# Side-chain replacements in a minibinder against a GNAT acetyltransferase

The target is an acetyltransferase (GNAT) family protein from Pseudomonadota: MTSRRTTAPFRSYKPSDRDWIIRANVRHYERIDGFDPSFAEAVSKALDLLEERIDDDTSKFLIAEAGEIRRPVGCVFFSTERAAVGRLRLFYLEEPFRGLGIGRQMIEDLIGHAKTHDFEKILVSTFDRHEAACRLYRKLGFREMAKEPATAFGQLMFQIDFEKTLPDHPQ

The starting design is a 71-residue minibinder: VELDYPPEVYDLDGEEYFRVDFLVPFTEEEVDEIFPDDAYLDAEDGLVDAALSRSEYREVLARARAVLARR

A model of the two together, with the target as the first chain:
Amino acid sequence: MTSRRTTAPFRSYKPSDRDWIIRANVRHYERIDGFDPSFAEAVSKALDLLEERIDDDTSKFLIAEAGEIRRPVGCVFFSTERAAVGRLRLFYLEEPFRGLGIGRQMIEDLIGHAKTHDFEKILVSTFDRHEAACRLYRKLGFREMAKEPATAFGQLMFQIDFEKTLPDHPQ
Amino acid sequence: VELDYPPEVYDLDGEEYFRVDFLVPFTEEEVDEIFPDDAYLDAEDGLVDAALSRSEYREVLARARAVLARR
């Protein structure tokens, strides 16, 4: 068996990436999922809260870059939710970069970060229609803890809550 | 021997990206020769799937054809 995946060139989030994140999420969710414009406000508020924690050493906010000008093409953020419990937020990749292992590499980096900082759990919530993300979380040892109907941003769907317990090695 | 499928072309804010799925397997050495070090790719059993800029795509295709011509 031979397998090679790119070592994705990802870097830390900078405040100058904010506009790209909002546009990318609005473009994806409004055009493809049919979310109404209140979603942009929700993303902006989420970024305000995450930016308040940007200098915490437990925070790790990743941007994937591509192309000749090294533009952003993906993101995922980790921050502390409560003592020993962290959360992944804003996982997104532009369509041409999906299925190449980039998302997996970013989530694995954040899992390693959480272990290094002695977190006991990692939480992530998503919608059931995001099947590739759900499959990835399951492959990385997240378990589904809840699945509930939700009406958000003008859409009816199921919110899925995942949890990964750390450490995941034998004693 | 087919070198690739016709690529899917994506326009991201005026920059084109080519999603390429090669039909011919390459060795690890050949992958290193054909693809830039920072290219986004997944290779399984030598079959490469990649996301390339326009300039990367043209260079990769030329290098892949040269590799196959030497076989």

The site has two parts. On the folded body of the target, A66, P96, F97, L100 and I102 form a largely hydrophobic surface, with R27, R70 and R71 supplying positive charge nearby. The binder covers this surface with Y10, L12, Y17, Y40 and A51, and meets the arginines with D13 and D38. The second part is the target's N-terminal tail, which includes R4 and R5 and runs alongside the binder's third strand.

All structures and binding effects here are computed estimates that experiments would have to confirm. Each round starts from the parent sequence, meaning the best design so far, and is judged against it.

## Round 1: D32H and L41E

With D32H and L41E, the binder is predicted to be far looser than the parent sequence. Binder D32, in the first helix, forms a salt bridge with target R4. Binder L41, in the third strand, lies against that arginine and hydrogen-bonds through its backbone to target T6.

The variant cannot be placed reliably on the target. A mostly neutral histidine would weaken the salt bridge, and glutamate puts charge at a nonpolar contact, so either could be responsible.

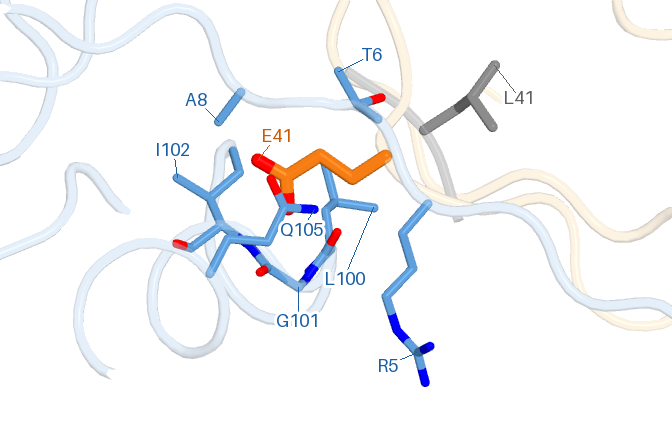
L41E laid onto the parent's pose near target R5, T6 and L100, with the old side chain gray, the new one orange and target residues blue. Each close-up shows one of several predicted models, with close polar atoms joined by dashes; the discussion ignores those that don't recur across predictions.

## Round 2: A43M

For A43M, the model returns severely impaired binding. Binder A43, in the third strand, pairs backbone to backbone with target R4. Methionine could in principle make the same bond, yet no dependable complex emerges, and the contacts do not explain why.

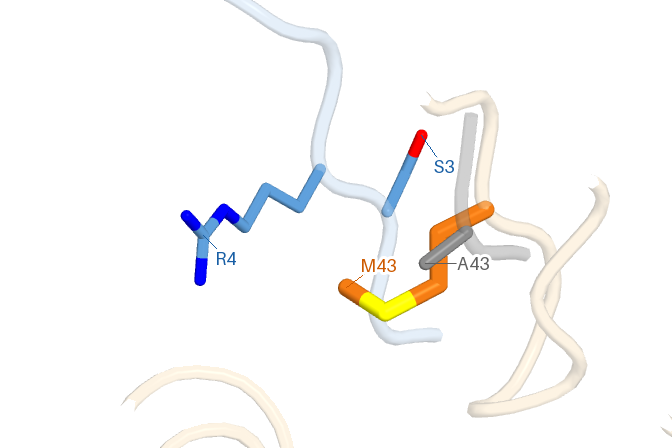
A43M overlaid on the parent's pose beside target S3 and R4.

## Round 3: D45N

With D45N, the modelled binder appears to hold the target much less tightly. Binder D45 sits in the loop after the third strand and shares a main-chain hydrogen bond with target T2. Asparagine is nearly the same shape, but the variant's position becomes uncertain. Perhaps the negative charge steadies the loop or helps attract the basic tail.

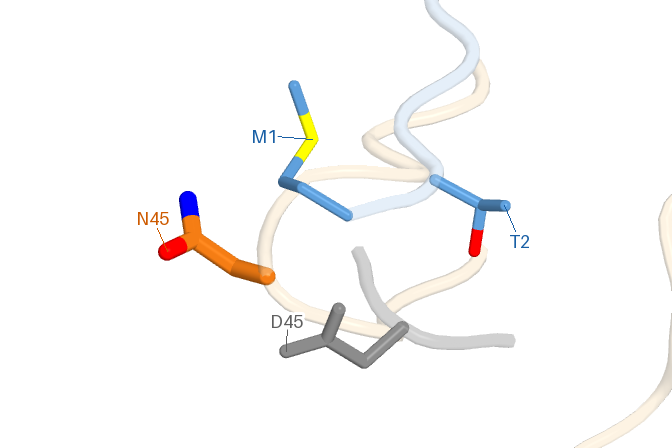
D45N superimposed on the parent's pose with target M1 and T2.

## Round 4: V31R and D42S

Together, V31R and D42S sharply decrease the binder's predicted affinity. Binder V31, in the first helix, touches target R4, while D42 in the third strand pairs with target R5 and rests against target L100.

No convincing arrangement is found for the variant. Adding an arginine and removing an acid both plausibly work against an arginine-bearing tail, though their effects cannot be separated.

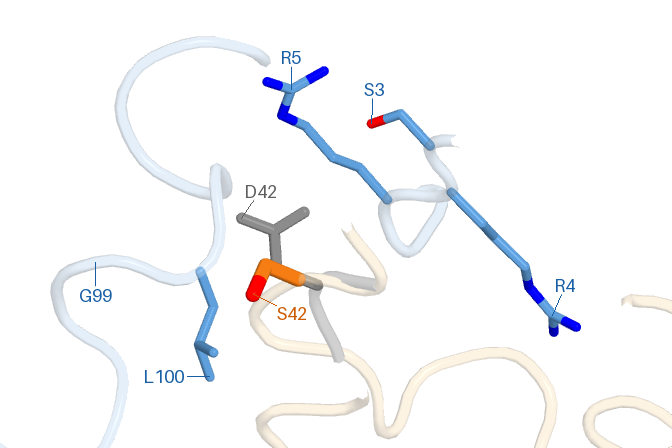
D42S laid onto the parent's pose near target R4, R5 and L100.

## Round 5: D42E

In silico, the D42E variant's affinity falls far below that of the parent sequence. Glutamate keeps the charge that binder D42 offers target R5, but the binder no longer docks with any certainty. Charge alone therefore seems insufficient, and the extra methylene may carry the carboxylate out of position.

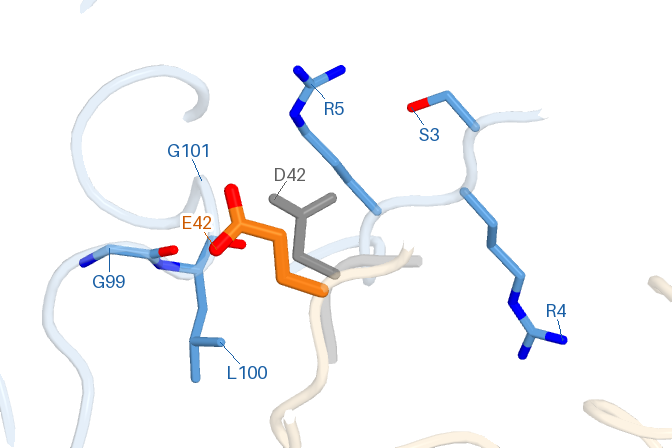
D42E overlaid on the parent's pose with target R5, G99 and L100.

## Round 6: Y40F and E44Q

The prediction for Y40F with E44Q is a much looser binder. From its loop, binder Y40 nestles among target residues including A8, A66, F97 and I102, and hydrogen-bonds to the backbone of target E65. Binder E44, in the third strand, only grazes target T2 and S3.

The variant has no well-defined placement. Phenylalanine keeps the ring but lacks the hydroxyl that presumably makes the hydrogen bond, although the lost charge at binder position 44 could matter too.

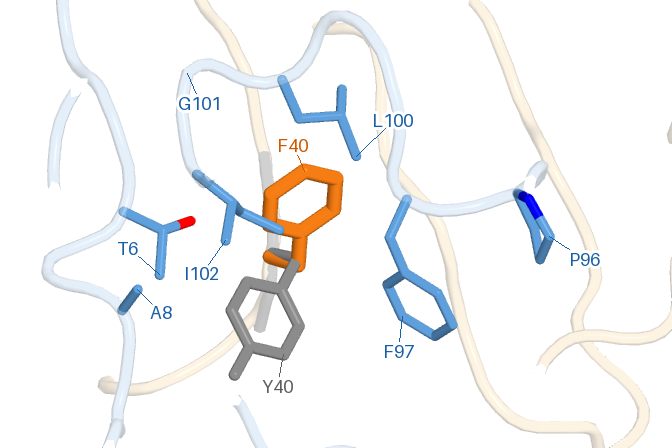
Y40F superimposed on the parent's pose among target A8, F97 and I102.

## Round 7: A39F

Modelling A39F gives greatly impaired binding. Binder A39 is a loop residue whose backbone hydrogen-bonds to target T6, and with phenylalanine there the complex is unresolved. A larger side chain may disturb the loop that presents binder Y40.

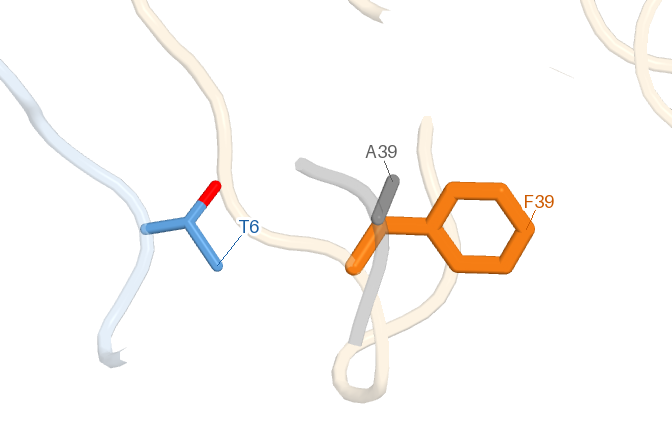
A39F laid onto the parent's pose next to target T6.

## Round 8: L12E

With L12E, the binder is expected to bind far less tightly. Binder L12, in the first strand, leans against target E94 and P96. The variant yields no trustworthy contacts to inspect, but glutamate would bring a negative charge up to an acid and a nonpolar proline ring, a poor match for both.

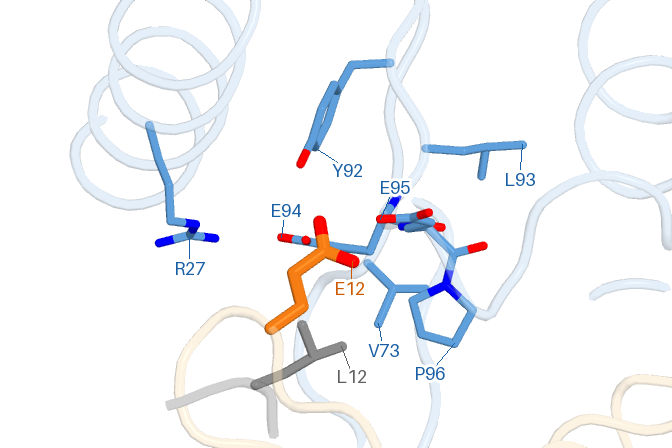
L12E overlaid on the parent's pose near target R27, E94, E95 and P96.

## Round 9: Y40Q and L41D

Within the binder, Y40Q and L41D greatly decrease the computed affinity. The ring of binder Y40 against target F97 and I102 is gone, as is the leucine beside target R4, and the model cannot settle on a binding mode. Losing so much nonpolar surface is a likely cause, though neither replacement is tested alone.

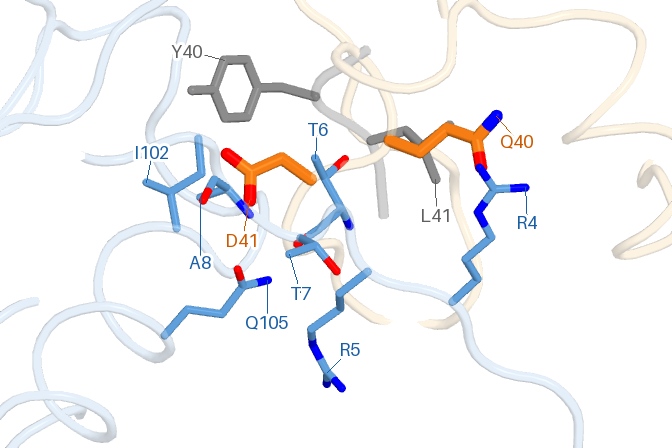
Y40Q and L41D superimposed on the parent's pose with target R4, T6, A8 and I102.

## Round 10: A43L

The A43L variant's calculated affinity declines steeply relative to the parent sequence. As with methionine, the binder's location is left in doubt, although its original bond to target R4 needs only backbone atoms. Extra aliphatic surface seems to offer nothing here, but the size of the penalty remains unexplained.

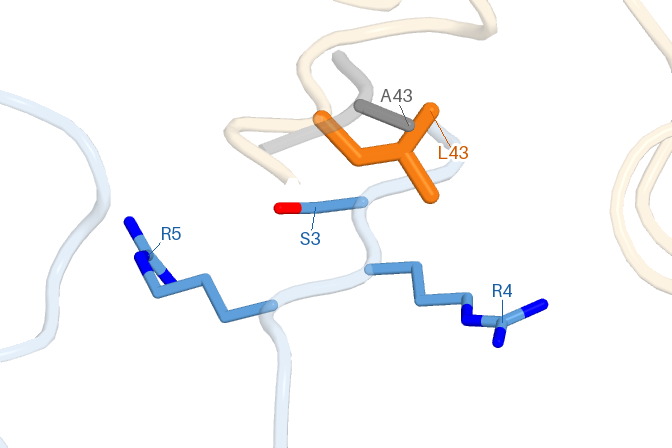
A43L laid onto the parent's pose beside target S3, R4 and R5.

## Round 11: D42N

D42N is predicted to leave the binder far looser than the parent sequence. Asparagine has the reach of binder D42 but cannot form its salt bridge with target R5, and no credible complex results. Read alongside D42E, this suggests that the position needs both the charge and the short length of aspartate.

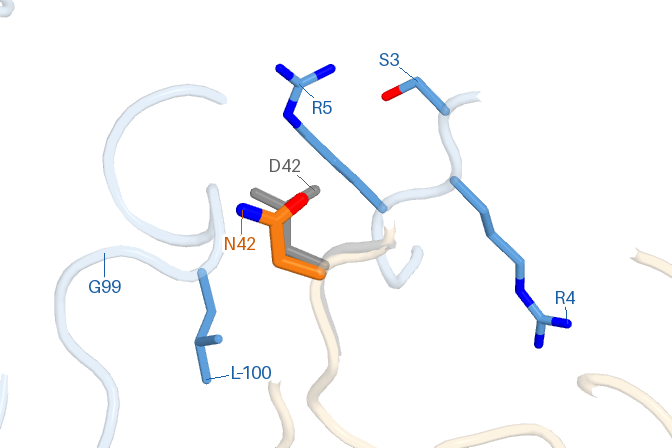
D42N overlaid on the parent's pose near target R5 and L100.

## Round 12: V31L and D32E

The model reports strongly impaired binding for V31L with D32E. Both original helix residues engage target R4, binder V31 by packing and D32 by charge. Each replacement preserves the chemistry while adding a carbon, yet the variant cannot be positioned with confidence. The geometry may be exacting at one or both positions.

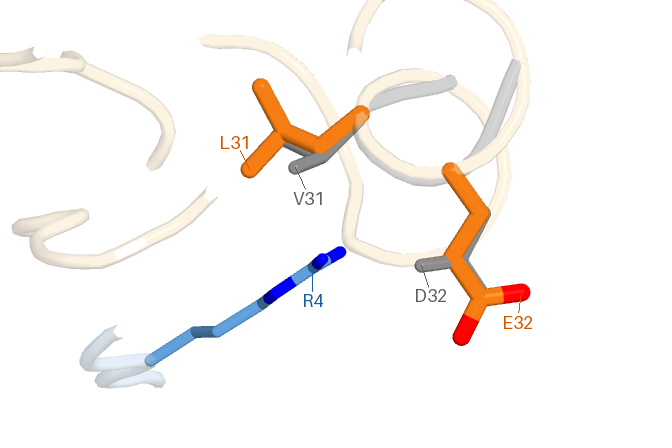
D32E and V31L superimposed on the parent's pose with target R4.

## Round 13: Y17W and A43Y

With Y17W and A43Y, the modelled binder appears to grip the target more tightly, and this variant becomes the parent sequence. Binder Y17, in the second strand, lies against target G67, P96 and F97. The broader tryptophan ring meets target A66, G67, R71 and F97. Nearby, binder L12 now reaches target R71, and binder D13 gains a salt bridge with target R23.

At the tail, binder Y43 only brushes target T2, S3 and R4, without alanine's backbone bond, and binder L41 loses a backbone hydrogen bond to target T6. This suggests that a better fit to the folded body outweighs a lighter hold on the tail, but neither replacement can be credited alone.

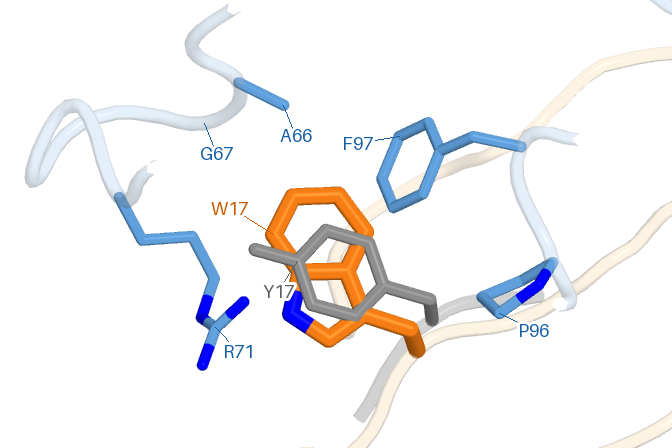
Y17W with target A66, G67, R71, P96 and F97.

## Round 14: A39K and Y40I

Introducing A39K and Y40I cuts the predicted affinity drastically. In the new parent, binder A39 makes only glancing contact with target T6, while binder Y40 still bonds to the backbone of target E65 and sits against A66, F97 and I102.

The variant finds no clear seat. Isoleucine is hydrophobic but has neither ring nor hydroxyl, and lysine adds positive charge near the basic tail. Either could contribute.

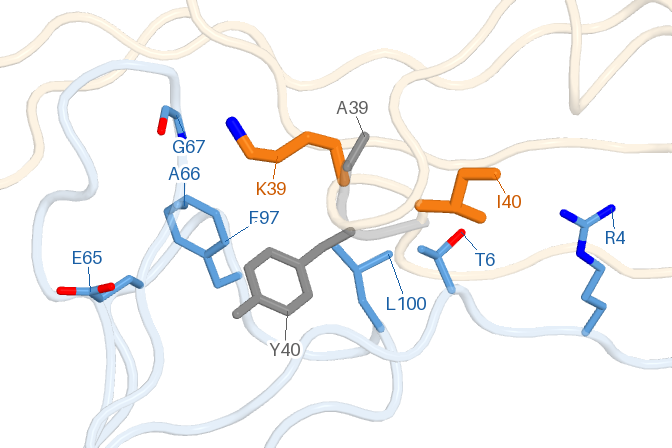
Y40I and A39K laid onto the parent's pose near target T6, E65, A66 and F97.

## Round 15: L12I and A51F

In silico, affinity with L12I and A51F drops far below the parent's. Binder L12 contacts target R71, E94 and P96, and binder A51, in the fourth strand, abuts target F97. No reliable structure of the variant complex emerges. Isoleucine's branch near the backbone may fit poorly, or phenylalanine may crowd a spot that a methyl group already fills.

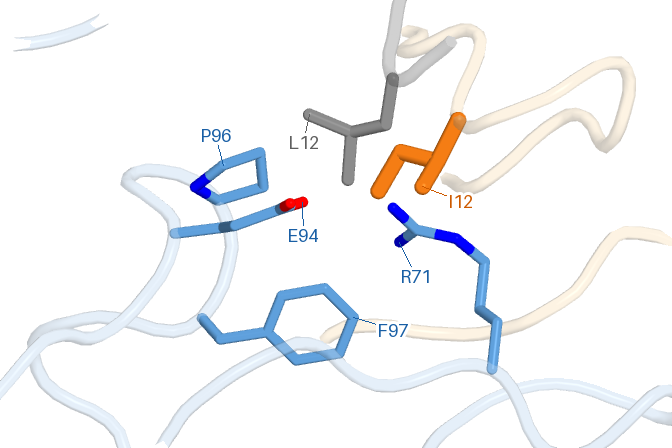
L12I with target R71, E94, P96 and F97.

## Round 16: A39V

A39V is computed to give a much looser binder. Although binder A39 hardly meets target T6, valine is enough to make the docking uncertain, so direct contacts do not account for the loss. Every larger residue tried here has been in a much poorer variant, which may reflect a constraint on the loop's shape.

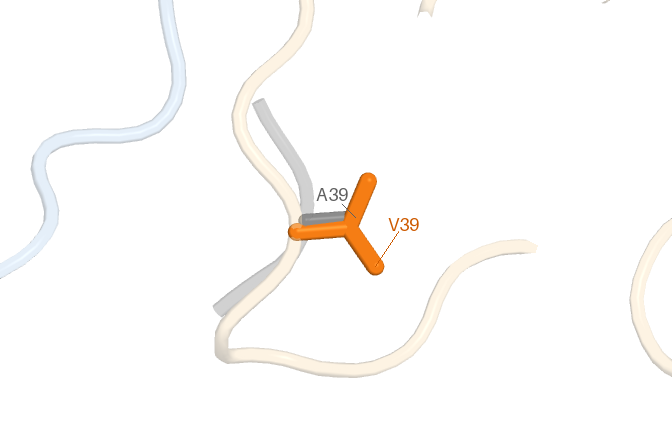
A39V overlaid on the parent's pose, with no target residue close enough to draw.

## Round 17: D4R

For D4R, the model indicates improved binding, and the replacement joins the parent sequence. Binder position 4 lies in a loop and makes no persistent target contact as either aspartate or arginine. The contacts thus offer no explanation, though the charge reversal might act through the binder's own conformation.

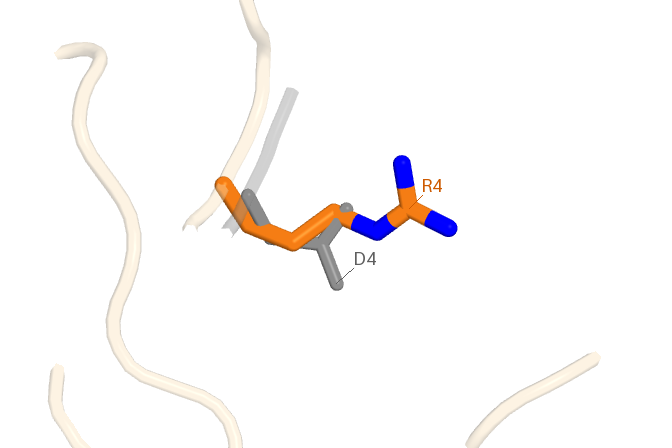
Binder replacement D4R, with no target residue near enough to show.

## Round 18: Y43Q and E44D

With Y43Q and E44D, the binder is expected to bind much less tightly, so the parent stands. Binder Q43 trades tyrosine's faint tail contacts for a backbone hydrogen bond to target T2, and binder D42 picks up contact with target L100. However, binder E44 rests against target M1, whereas the shorter D44 merely skims target T2. Losing that reach, the aromatic ring or both may cost more than the new contacts return.

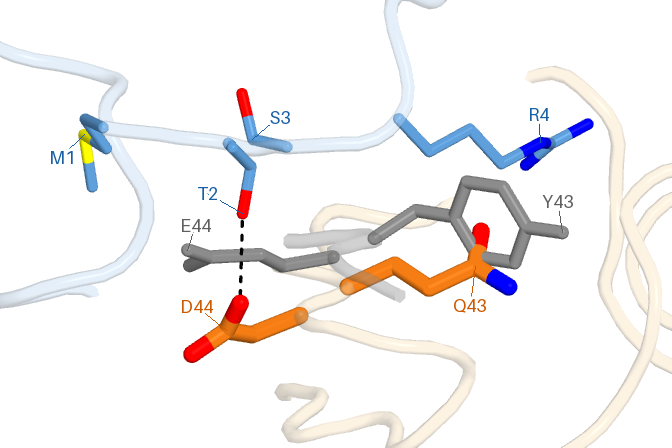
Y43Q and E44D beside target M1, T2, S3 and R4.

## The resulting design

The best design carries D4R, Y17W and A43Y, and its predicted binding is far better than that of the start: VELRYPPEVYDLDGEEWFRVDFLVPFTEEEVDEIFPDDAYLDYEDGLVDAALSRSEYREVLARARAVLARR

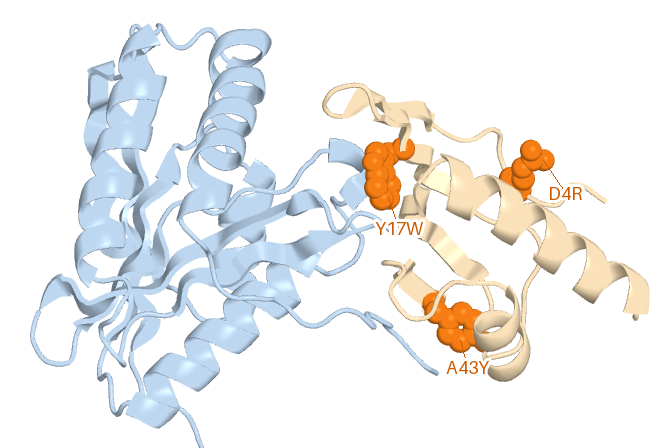
The whole final complex, with the target pale blue, the binder pale orange and the side chains that differ from the start as orange spheres.

## What this target wants from a binder

The predictions favor aromatic and nonpolar cover around target P96 and F97. On the binder, that means Y10, leucine at 12, tryptophan at 17 (tested only with tyrosine at 43), a small residue at 51, and tyrosine at 40 to combine packing with a hydrogen bond to target E65. Binder R19 adds hydrogen bonds to the backbone of target P96 and R98.

Around this core, they favor acids facing the target's arginines. In the final model, binder D13 pairs with target R23, R27 and R71, binder E15 with target R71, binder D38 with target R70, and binder D32 with target R5. Aspartate is also preferred at binder positions 42 and 45, where even close analogues fare badly in the starting design.

The predictions argue against enlarging binder A39, putting an acid at 12, or using methionine or leucine at 43. Paired replacements also counsel caution at binder positions 31, 32, 40, 41, 44 and 51, even when the change looks conservative.